The target is the nitrite reductase small subunit, NirD.

Target sequence (residues cited without a prefix): MTVARVGDVAPGTGKAVVVGDREIALFNVDGTFYALDNTCPHQGGPLAEGWIEGTQVTCPWHAWTFKLTDGKMTLGDYASVEPFDVRVEDDQVQVSRNPRPA

Starting antibody Fv (heavy chain H: and light chain L:, each numbered sequentially): VH: EVQLVESGGGLVQPGGSLRLSCAASGFTSKNFAASWVRQAPGKGLEWVASIFSVGGYTDYADSVKGRFTISADTSKNTAYLQMNSLRAEDTAVYYCARLENPETFTYLWGQGTLVTVSS VL: DIQMTQSPSSLSASVGDRVTITCRASQDIIPFLAWYQQKPGKAPKLLIYSATSLQSGVPSRFSGSGSGTDFTLTISSLQPEDFATYYCQQLYDAPYTFGQGTKVEIK

In silico complex, binder last:
Amino acid sequence: MTVARVGDVAPGTGKAVVVGDREIALFNVDGTFYALDNTCPHQGGPLAEGWIEGTQVTCPWHAWTFKLTDGKMTLGDYASVEPFDVRVEDDQVQVSRNPRPA
Amino acid sequence: EVQLVESGGGLVQPGGSLRLSCAASGFTSKNFAASWVRQAPGKGLEWVASIFSVGGYTDYADSVKGRFTISADTSKNTAYLQMNSLRAEDTAVYYCARLENPETFTYLWGQGTLVTVSS
Amino acid sequence: DIQMTQSPSSLSASVGDRVTITCRASQDIIPFLAWYQQKPGKAPKLLIYSATSLQSGVPSRFSGSGSGTDFTLTISSLQPEDFATYYCQQLYDAPYTFGQGTKVEIK
Repeated sequence: MTVARVGDVAPGTGKAVVVGDREIALFNVDGTFYALDNTCPHQGGPLAEGWIEGTQVTCPWHAWTFKLTDGKMTLGDYASVEPFDVRVEDDQVQVSRNPRPA
Repeated sequence: EVQLVESGGGLVQPGGSLRLSCAASGFTSKNFAASWVRQAPGKGLEWVASIFSVGGYTDYADSVKGRFTISADTSKNTAYLQMNSLRAEDTAVYYCARLENPETFTYLWGQGTLVTVSS
Repeated sequence: DIQMTQSPSSLSASVGDRVTITCRASQDIIPFLAWYQQKPGKAPKLLIYSATSLQSGVPSRFSGSGSGTDFTLTISSLQPEDFATYYCQQLYDAPYTFGQGTKVEIK
């Protein structure tokens, strides 16, 4: 599903978008887009508002950090966020309707 | 090398105010999480407040809520603790701790600054 | 609030002894547990992060174990510089509470 144009999300930033009944955090890392469920599993902090460093995002509420590539917590196998497939076509950012299988 | 230096402690009357600073150097990211932890003479460690600079999210211990304000200036790589309506029980060494590595959730501690609240 | 119950409150030991300190959380904190050493007049020093991981520069005689609610700091062979007070802290949720401390003294 198209959820944004490339220019809607500046490099190094994230944006919350809606895909079906899900709120998705869409991230632009130097022109490469990643998508995770927007809800941090800790206490629901918005990951789209977190800070990005390399290919990981840190939740703005309590600093839980997740890999953008697979949604896994950097600390270990204690928590995860569902990742979604993203592609860019004709300046359109498209996100899968369902999360990527584990 | 990363370092944290607390400053701003001193002697103050009950009901008075102080502002503590926690200046960081050697960190490569301007975004940070920081905490203040205090230790009264002869007592254990007590968490006081935390801030996450990206979103401005803050938390406070019940004992200081409404009186203390944690803040950050990311351009100066510095966290602050504004302490108002000080009480004798606020007498402590105040330590700053800063998230050094969010991947491992590890904090670096400063050496502390003494706050004495006494008539 | 998550309560951290640290045991024992103090212990006496000799150089070379194996020392075990426990910390119990009132709820599951997964691995968000740190262990600190504090000597009189000094700042706390991080020993163990994430329950089991040894901080850089900390001697390998220190180890952490456990997850969930029950955590242990072990000193395999106590050295003269290890006589100090030890604290656990949970970092799962505010208020980020500490255990009351364990003072390790010379026997």

All structures and binding outcomes here are predictions drawn from modeled interfaces, not measurements.

When H:p.Phe32Leu and H:p.Tyr57Asp are introduced, the predicted complex is about as tight as with the parent, initially the starting design. In CDR-H1, leucine gives up a faint contact with Trp51, while in CDR-H2 aspartate lies against Trp61 as tyrosine did. H:Ser29 and the H:Lys30 backbone gain hydrogen bonds to Glu53, and H:Phe52 trades Trp51, Thr58 and Pro60 for Trp61. Gains and losses may cancel, and neither substitution is kept.

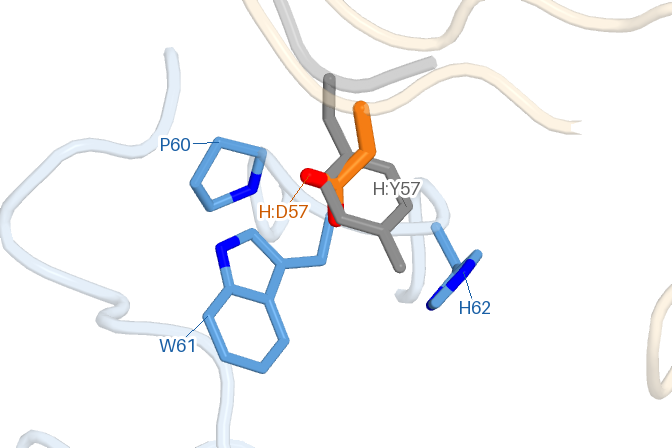
H:p.Tyr57Asp beside Pro60, Trp61 and His62, with the old side chain gray, the new one orange and target residues blue. Dashes in these pictures mark polar contacts in a single prediction; some don't hold up in repeat predictions, and the text doesn't count them.

The complex formed with H:p.Thr104Ile is likely no different in strength from the parent's. Threonine and isoleucine both merely graze Leu75 from CDR-H3, so the added hydrophobicity probably finds little surface to bury. Threonine stays.

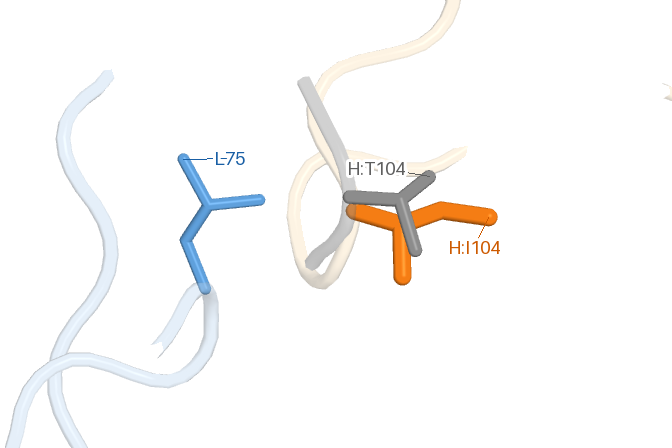
H:p.Thr104Ile beside Leu75.

H:p.Phe32Val is a probable wash for binding. Valine loses the ring's glancing contact with Trp51, which seems to contribute little in this parent. The substitution is set aside.

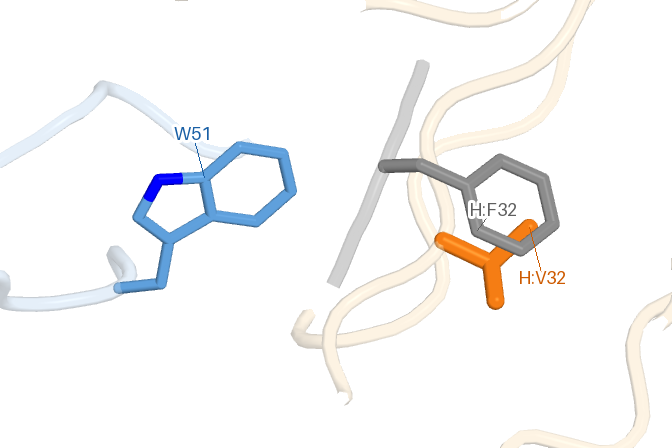
H:p.Phe32Val beside Trp51.

L:p.Phe32Tyr is predicted to leave binding potency about the same. Either ring at this CDR-L1 position rests against Trp64, Met73 and Leu75, and the added hydroxyl finds no hydrogen-bond partner on the target. The parent stands.

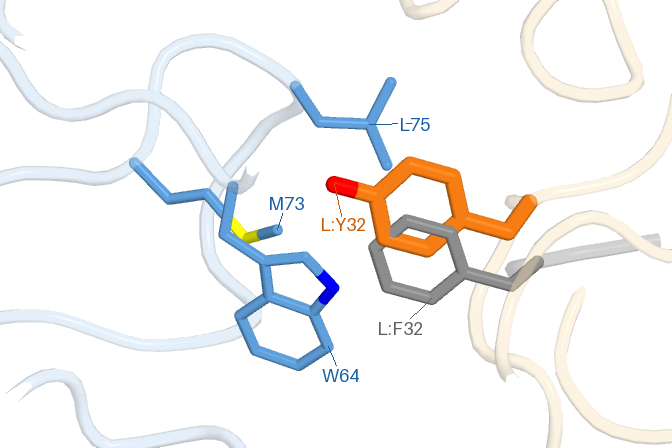
L:p.Phe32Tyr beside Trp64, Met73 and Leu75.

When L:p.Phe32Leu and L:p.Gln55Glu are introduced, the modeled complex is tighter. Leucine keeps Trp64 and Leu75 but releases Met73, while H:Phe105 gains Trp64 and H:Phe52 loses Thr58. Position L:55, in CDR-L2, makes no lasting target contact as either residue. A smaller hydrophobe may let the loops settle around Trp64, though the pairing leaves the credit undivided. Both substitutions enter the new parent.

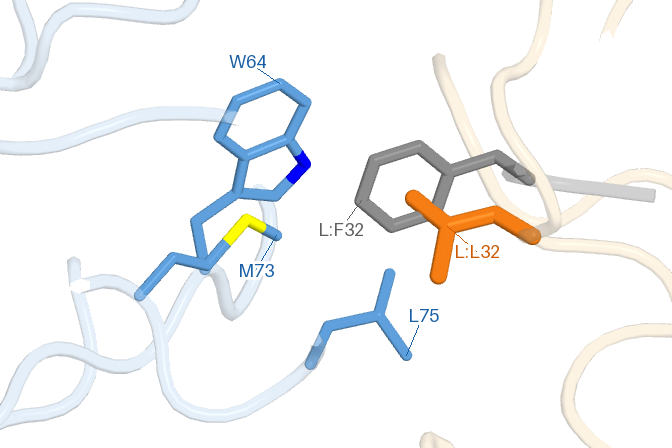
L:p.Phe32Leu beside Trp64, Met73 and Leu75.

The complex bearing H:p.Ser29Glu is likely about as stable as the parent's. Serine in CDR-H1 only brushes Glu53, and glutamate brings a like charge close to it. Any repulsion appears small, perhaps because the side chains can turn toward solvent. Serine is retained.

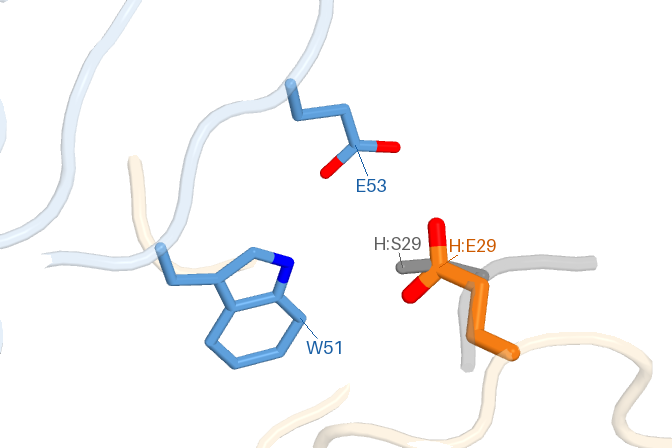
H:p.Ser29Glu beside Trp51 and Glu53.

H:p.Phe52Val brings a probable improvement in binding. In the parent, this CDR-H2 ring lies against Trp61, His62 and Ala63, whereas valine contacts Trp51 and Pro60. Nearby H:Val54 gains Gly50 and Pro60, although H:Glu103 loses its hydrogen bond to Gln56. The compact side chain plausibly lets the loop sit closer to this nonpolar patch. This variant becomes the parent.

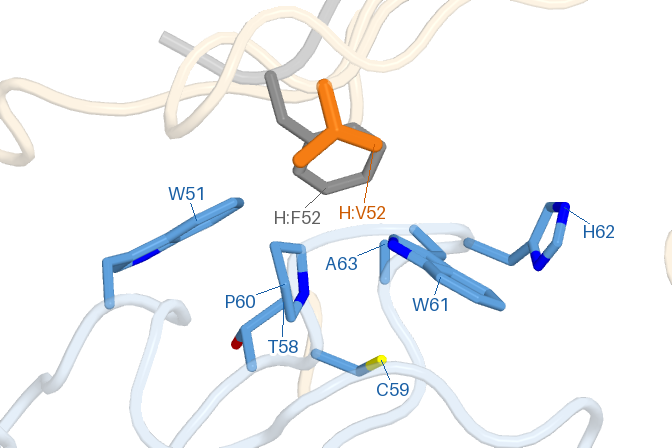
H:p.Phe52Val beside Trp51, Thr58, Cys59, Pro60, Trp61, His62 and Ala63.

H:p.Tyr57Val with L:p.Ser50Tyr renders the binder far less potent in prediction. H:Tyr57 spans Trp61 and His62 in this parent, but valine reaches only Trp61. In CDR-L2, tyrosine presses against Leu75, which serine scarcely met, and the H:Glu103 backbone loses its hydrogen bond to Thr74. Lost coverage of His62 or crowding near Leu75 could be responsible, and both substitutions are dropped.

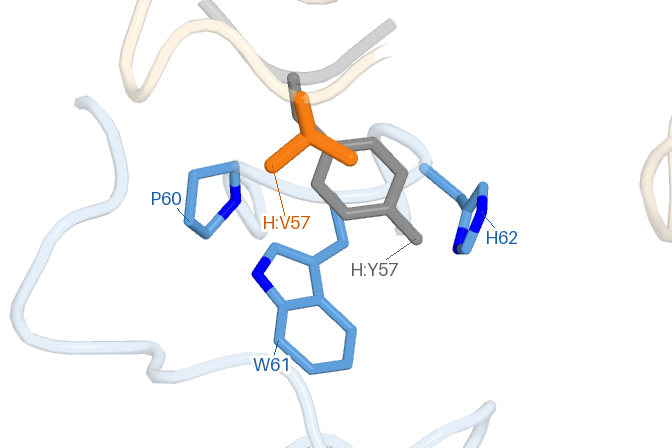
H:p.Tyr57Val beside Pro60, Trp61 and His62.

When H:p.Asp59Glu is introduced, predicted binding is essentially unchanged. The extra methylene turns a marginal CDR-H2 contact with His62 into a hydrogen bond. Such a bond may only repay the cost of displacing water and ordering a longer side chain. Aspartate stays.

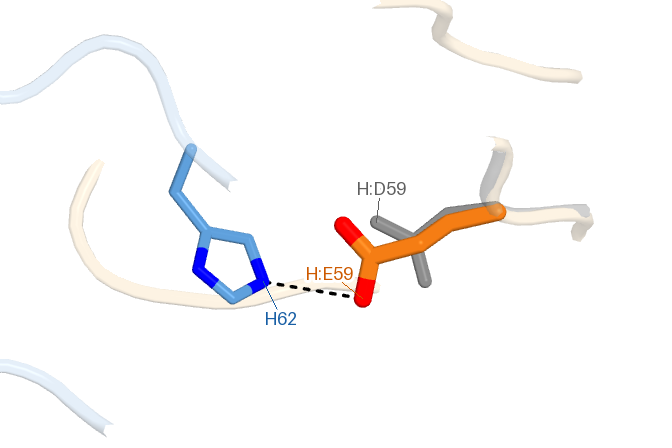
H:p.Asp59Glu beside His62.

The complex formed with H:p.Asn31Gly and H:p.Tyr57Gln is likely looser than the parent's. Glycine removes the CDR-H1 side chain that lay against Trp51, and glutamine holds Trp61 without His62. H:Val54 also comes away from Gly50 and Pro60. Thinner packing across this face is a reasonable explanation, though neither substitution can be singled out. Both are discarded.

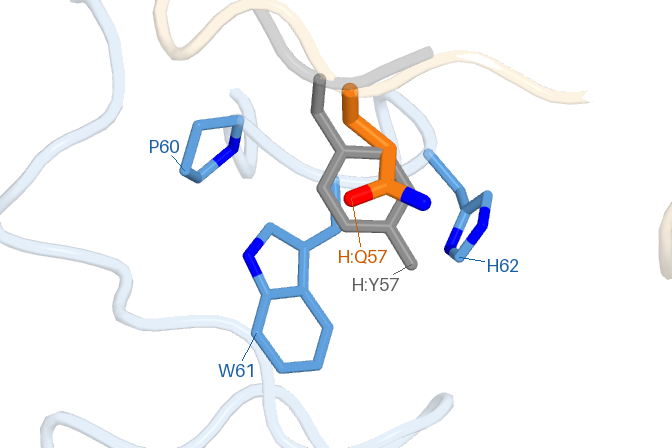
H:p.Tyr57Gln beside Pro60, Trp61 and His62.

H:p.Phe32Leu, now on its own, is a probable impairment to binding. Only the faint Trp51 contact disappears, a loss tolerated in the starting design both with valine and with leucine in a pair. The contacts do not explain the difference, although the ring may matter more for loop support in this parent. Phenylalanine remains.

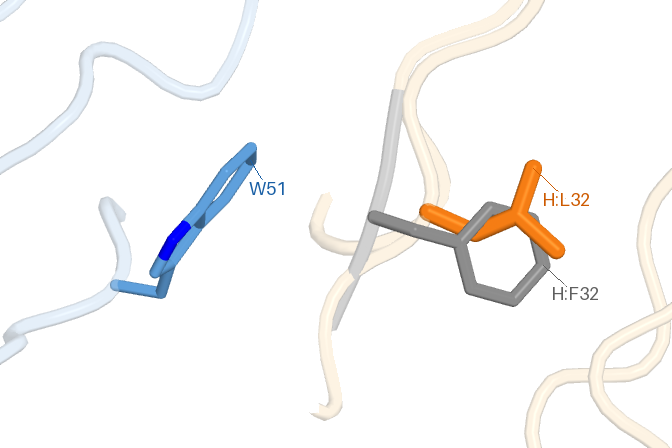
H:p.Phe32Leu beside Trp51.

L:p.Ala94Thr renders the binder more potent in the model. Alanine in CDR-L3 has no persistent target contact, and threonine only skims His62, but neighboring L:Asp93 gains a hydrogen bond to that histidine. The benefit may therefore be indirect, with the branched residue positioning the loop, and it comes despite loss of the H:Glu103 backbone bond to Thr74. The substitution is carried forward.

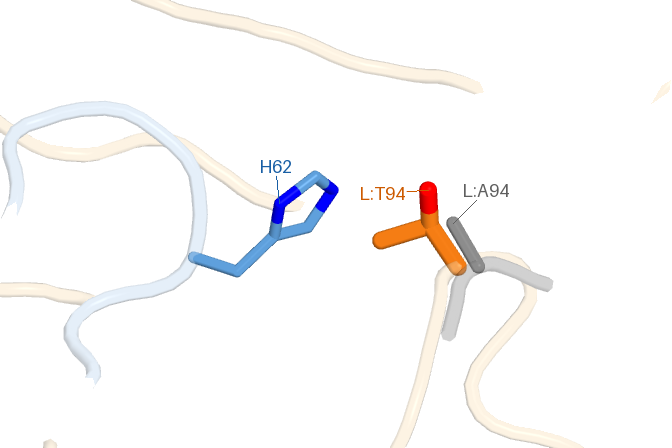
L:p.Ala94Thr beside His62.

When H:p.Tyr57Leu and H:p.Glu103Leu are introduced, the predicted complex is much weaker. Leucine at H:57 keeps Trp61 but loses His62, and leucine at H:103, in CDR-H3, keeps Thr74 but loses Gln56. Each bridges less of the target, and the second puts a hydrophobe in polar surroundings. Either could contribute, and the parent is unchanged.

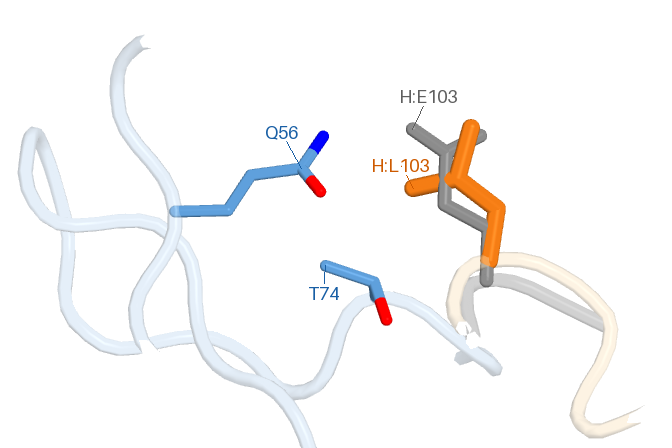
H:p.Glu103Leu beside Gln56 and Thr74.

The complex bearing H:p.Val54Tyr and H:p.Glu103Asp is likely less stable than the parent's. Tyrosine in CDR-H2 keeps Gly50 and Trp51 and reaches Glu49, but leaves Pro60. Aspartate hydrogen-bonds to Thr74 in place of glutamate's packing against Gln56 and Thr74. The new contacts apparently fail to replace the old fit, and neither substitution is adopted.

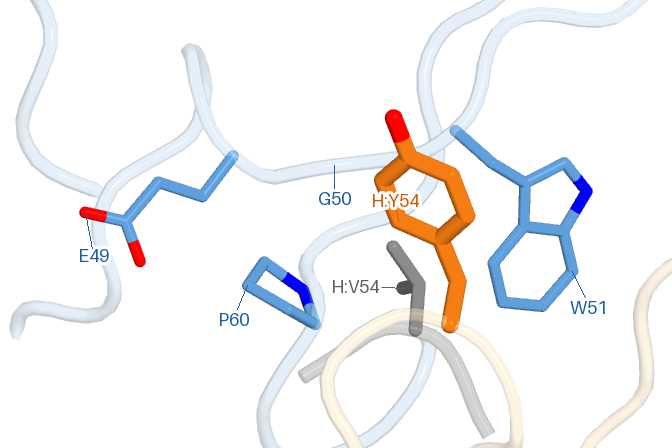
H:p.Val54Tyr beside Glu49, Gly50, Trp51 and Pro60.

H:p.Gly56Ser probably makes no real difference to binding. Neither residue engages the target from this CDR-H2 position, and the loop seems to accept a small side chain. Glycine is kept.

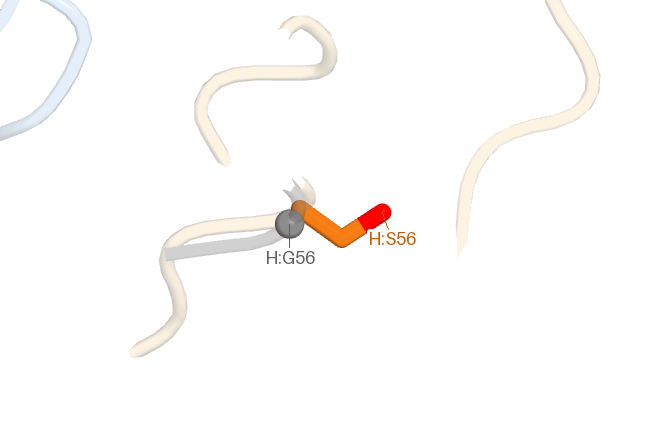
H:p.Gly56Ser, with no target residue near enough to be drawn.

H:p.Phe105Gln is expected to make the binder neither more nor less potent. The CDR-H3 ring's packing against Ala63 and Trp64 gives way to a hydrogen bond with the Ala63 backbone. One kind of interaction appears to compensate for the other, and the parent stands.

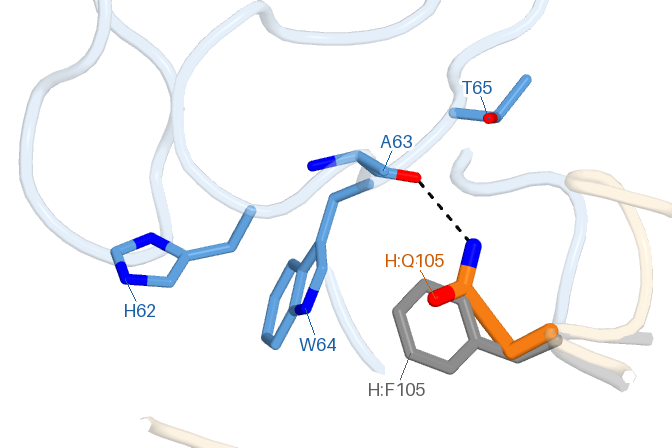
H:p.Phe105Gln beside His62, Ala63, Trp64 and Thr65.

When H:p.Phe105Leu and L:p.Leu32Asp are introduced, predicted binding is far weaker. Both original residues contact Trp64, with H:Phe105 also covering Ala63 and L:Leu32 covering Leu75. The variant cannot be placed reliably on the target, so its contacts are unknown. Since H:105 tolerated glutamine, suspicion falls on the charge brought to the hydrophobic site at L:32, but this remains an inference. Neither substitution is kept.

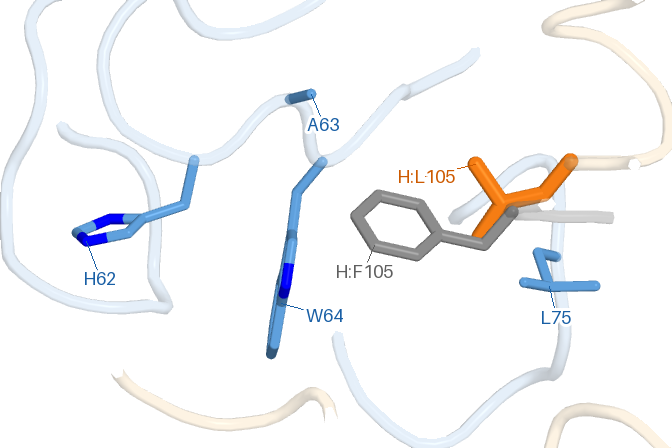
H:p.Phe105Leu beside His62, Ala63, Trp64 and Leu75.

The best design overall carries H:p.Phe52Val, L:p.Phe32Leu, L:p.Gln55Glu and L:p.Ala94Thr. It is predicted to bind far better than the starting design, and its modeled interface is moderately confident.

Final sequence: VH: EVQLVESGGGLVQPGGSLRLSCAASGFTSKNFAASWVRQAPGKGLEWVASIVSVGGYTDYADSVKGRFTISADTSKNTAYLQMNSLRAEDTAVYYCARLENPETFTYLWGQGTLVTVSS VL: DIQMTQSPSSLSASVGDRVTITCRASQDIIPLLAWYQQKPGKAPKLLIYSATSLESGVPSRFSGSGSGTDFTLTISSLQPEDFATYYCQQLYDTPYTFGQGTKVEIK

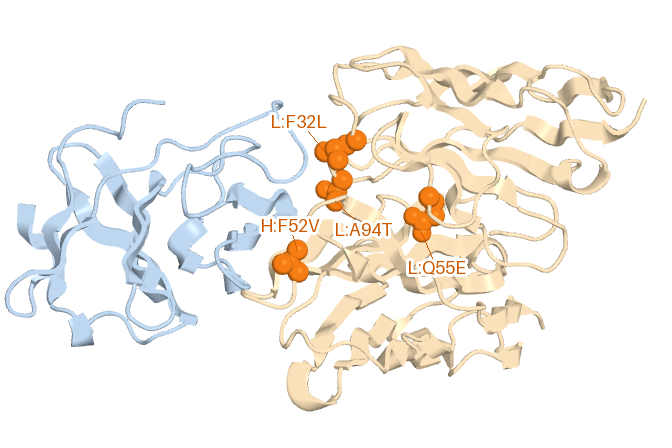
The whole final complex, with the target pale blue, the binder pale orange and side chains that differ from the start as orange spheres.

The predictions favor compact hydrophobes against the target's nonpolar patches. H:Val52 and H:Val54 fit Trp51 and Pro60, with H:Asn31 alongside Trp51. L:Leu32 covers Trp64 and Leu75, while L:Ile30 and L:Pro31 meet Tyr78. Trp64 also receives L:Tyr92 and H:Phe105, though glutamine serves about as well at H:105 through a bond to Ala63.

Elsewhere, the models favor reach and well-placed polar groups: tyrosine at H:57 across Trp61 and His62, and glutamate at H:103 across Gln56 and Thr74. In CDR-L3, the L:Tyr92 backbone bonds to His42, and L:Asp93 bonds to Gln43 and, with threonine at L:94, to His62. H:Ser29 adds a bond to Glu53.

The predictions argue against leucine at H:32 in the improved background. On the weaker evidence of paired substitutions, they also disfavor charge at L:32, bulky rings at H:54 or L:50, glycine at H:31, and replacements that cost H:57 its contact with His62 or H:103 its contact with Gln56. The peripheral changes tried at H:29, H:56, H:59 and H:104 offer little predicted gain, even where a new hydrogen bond forms.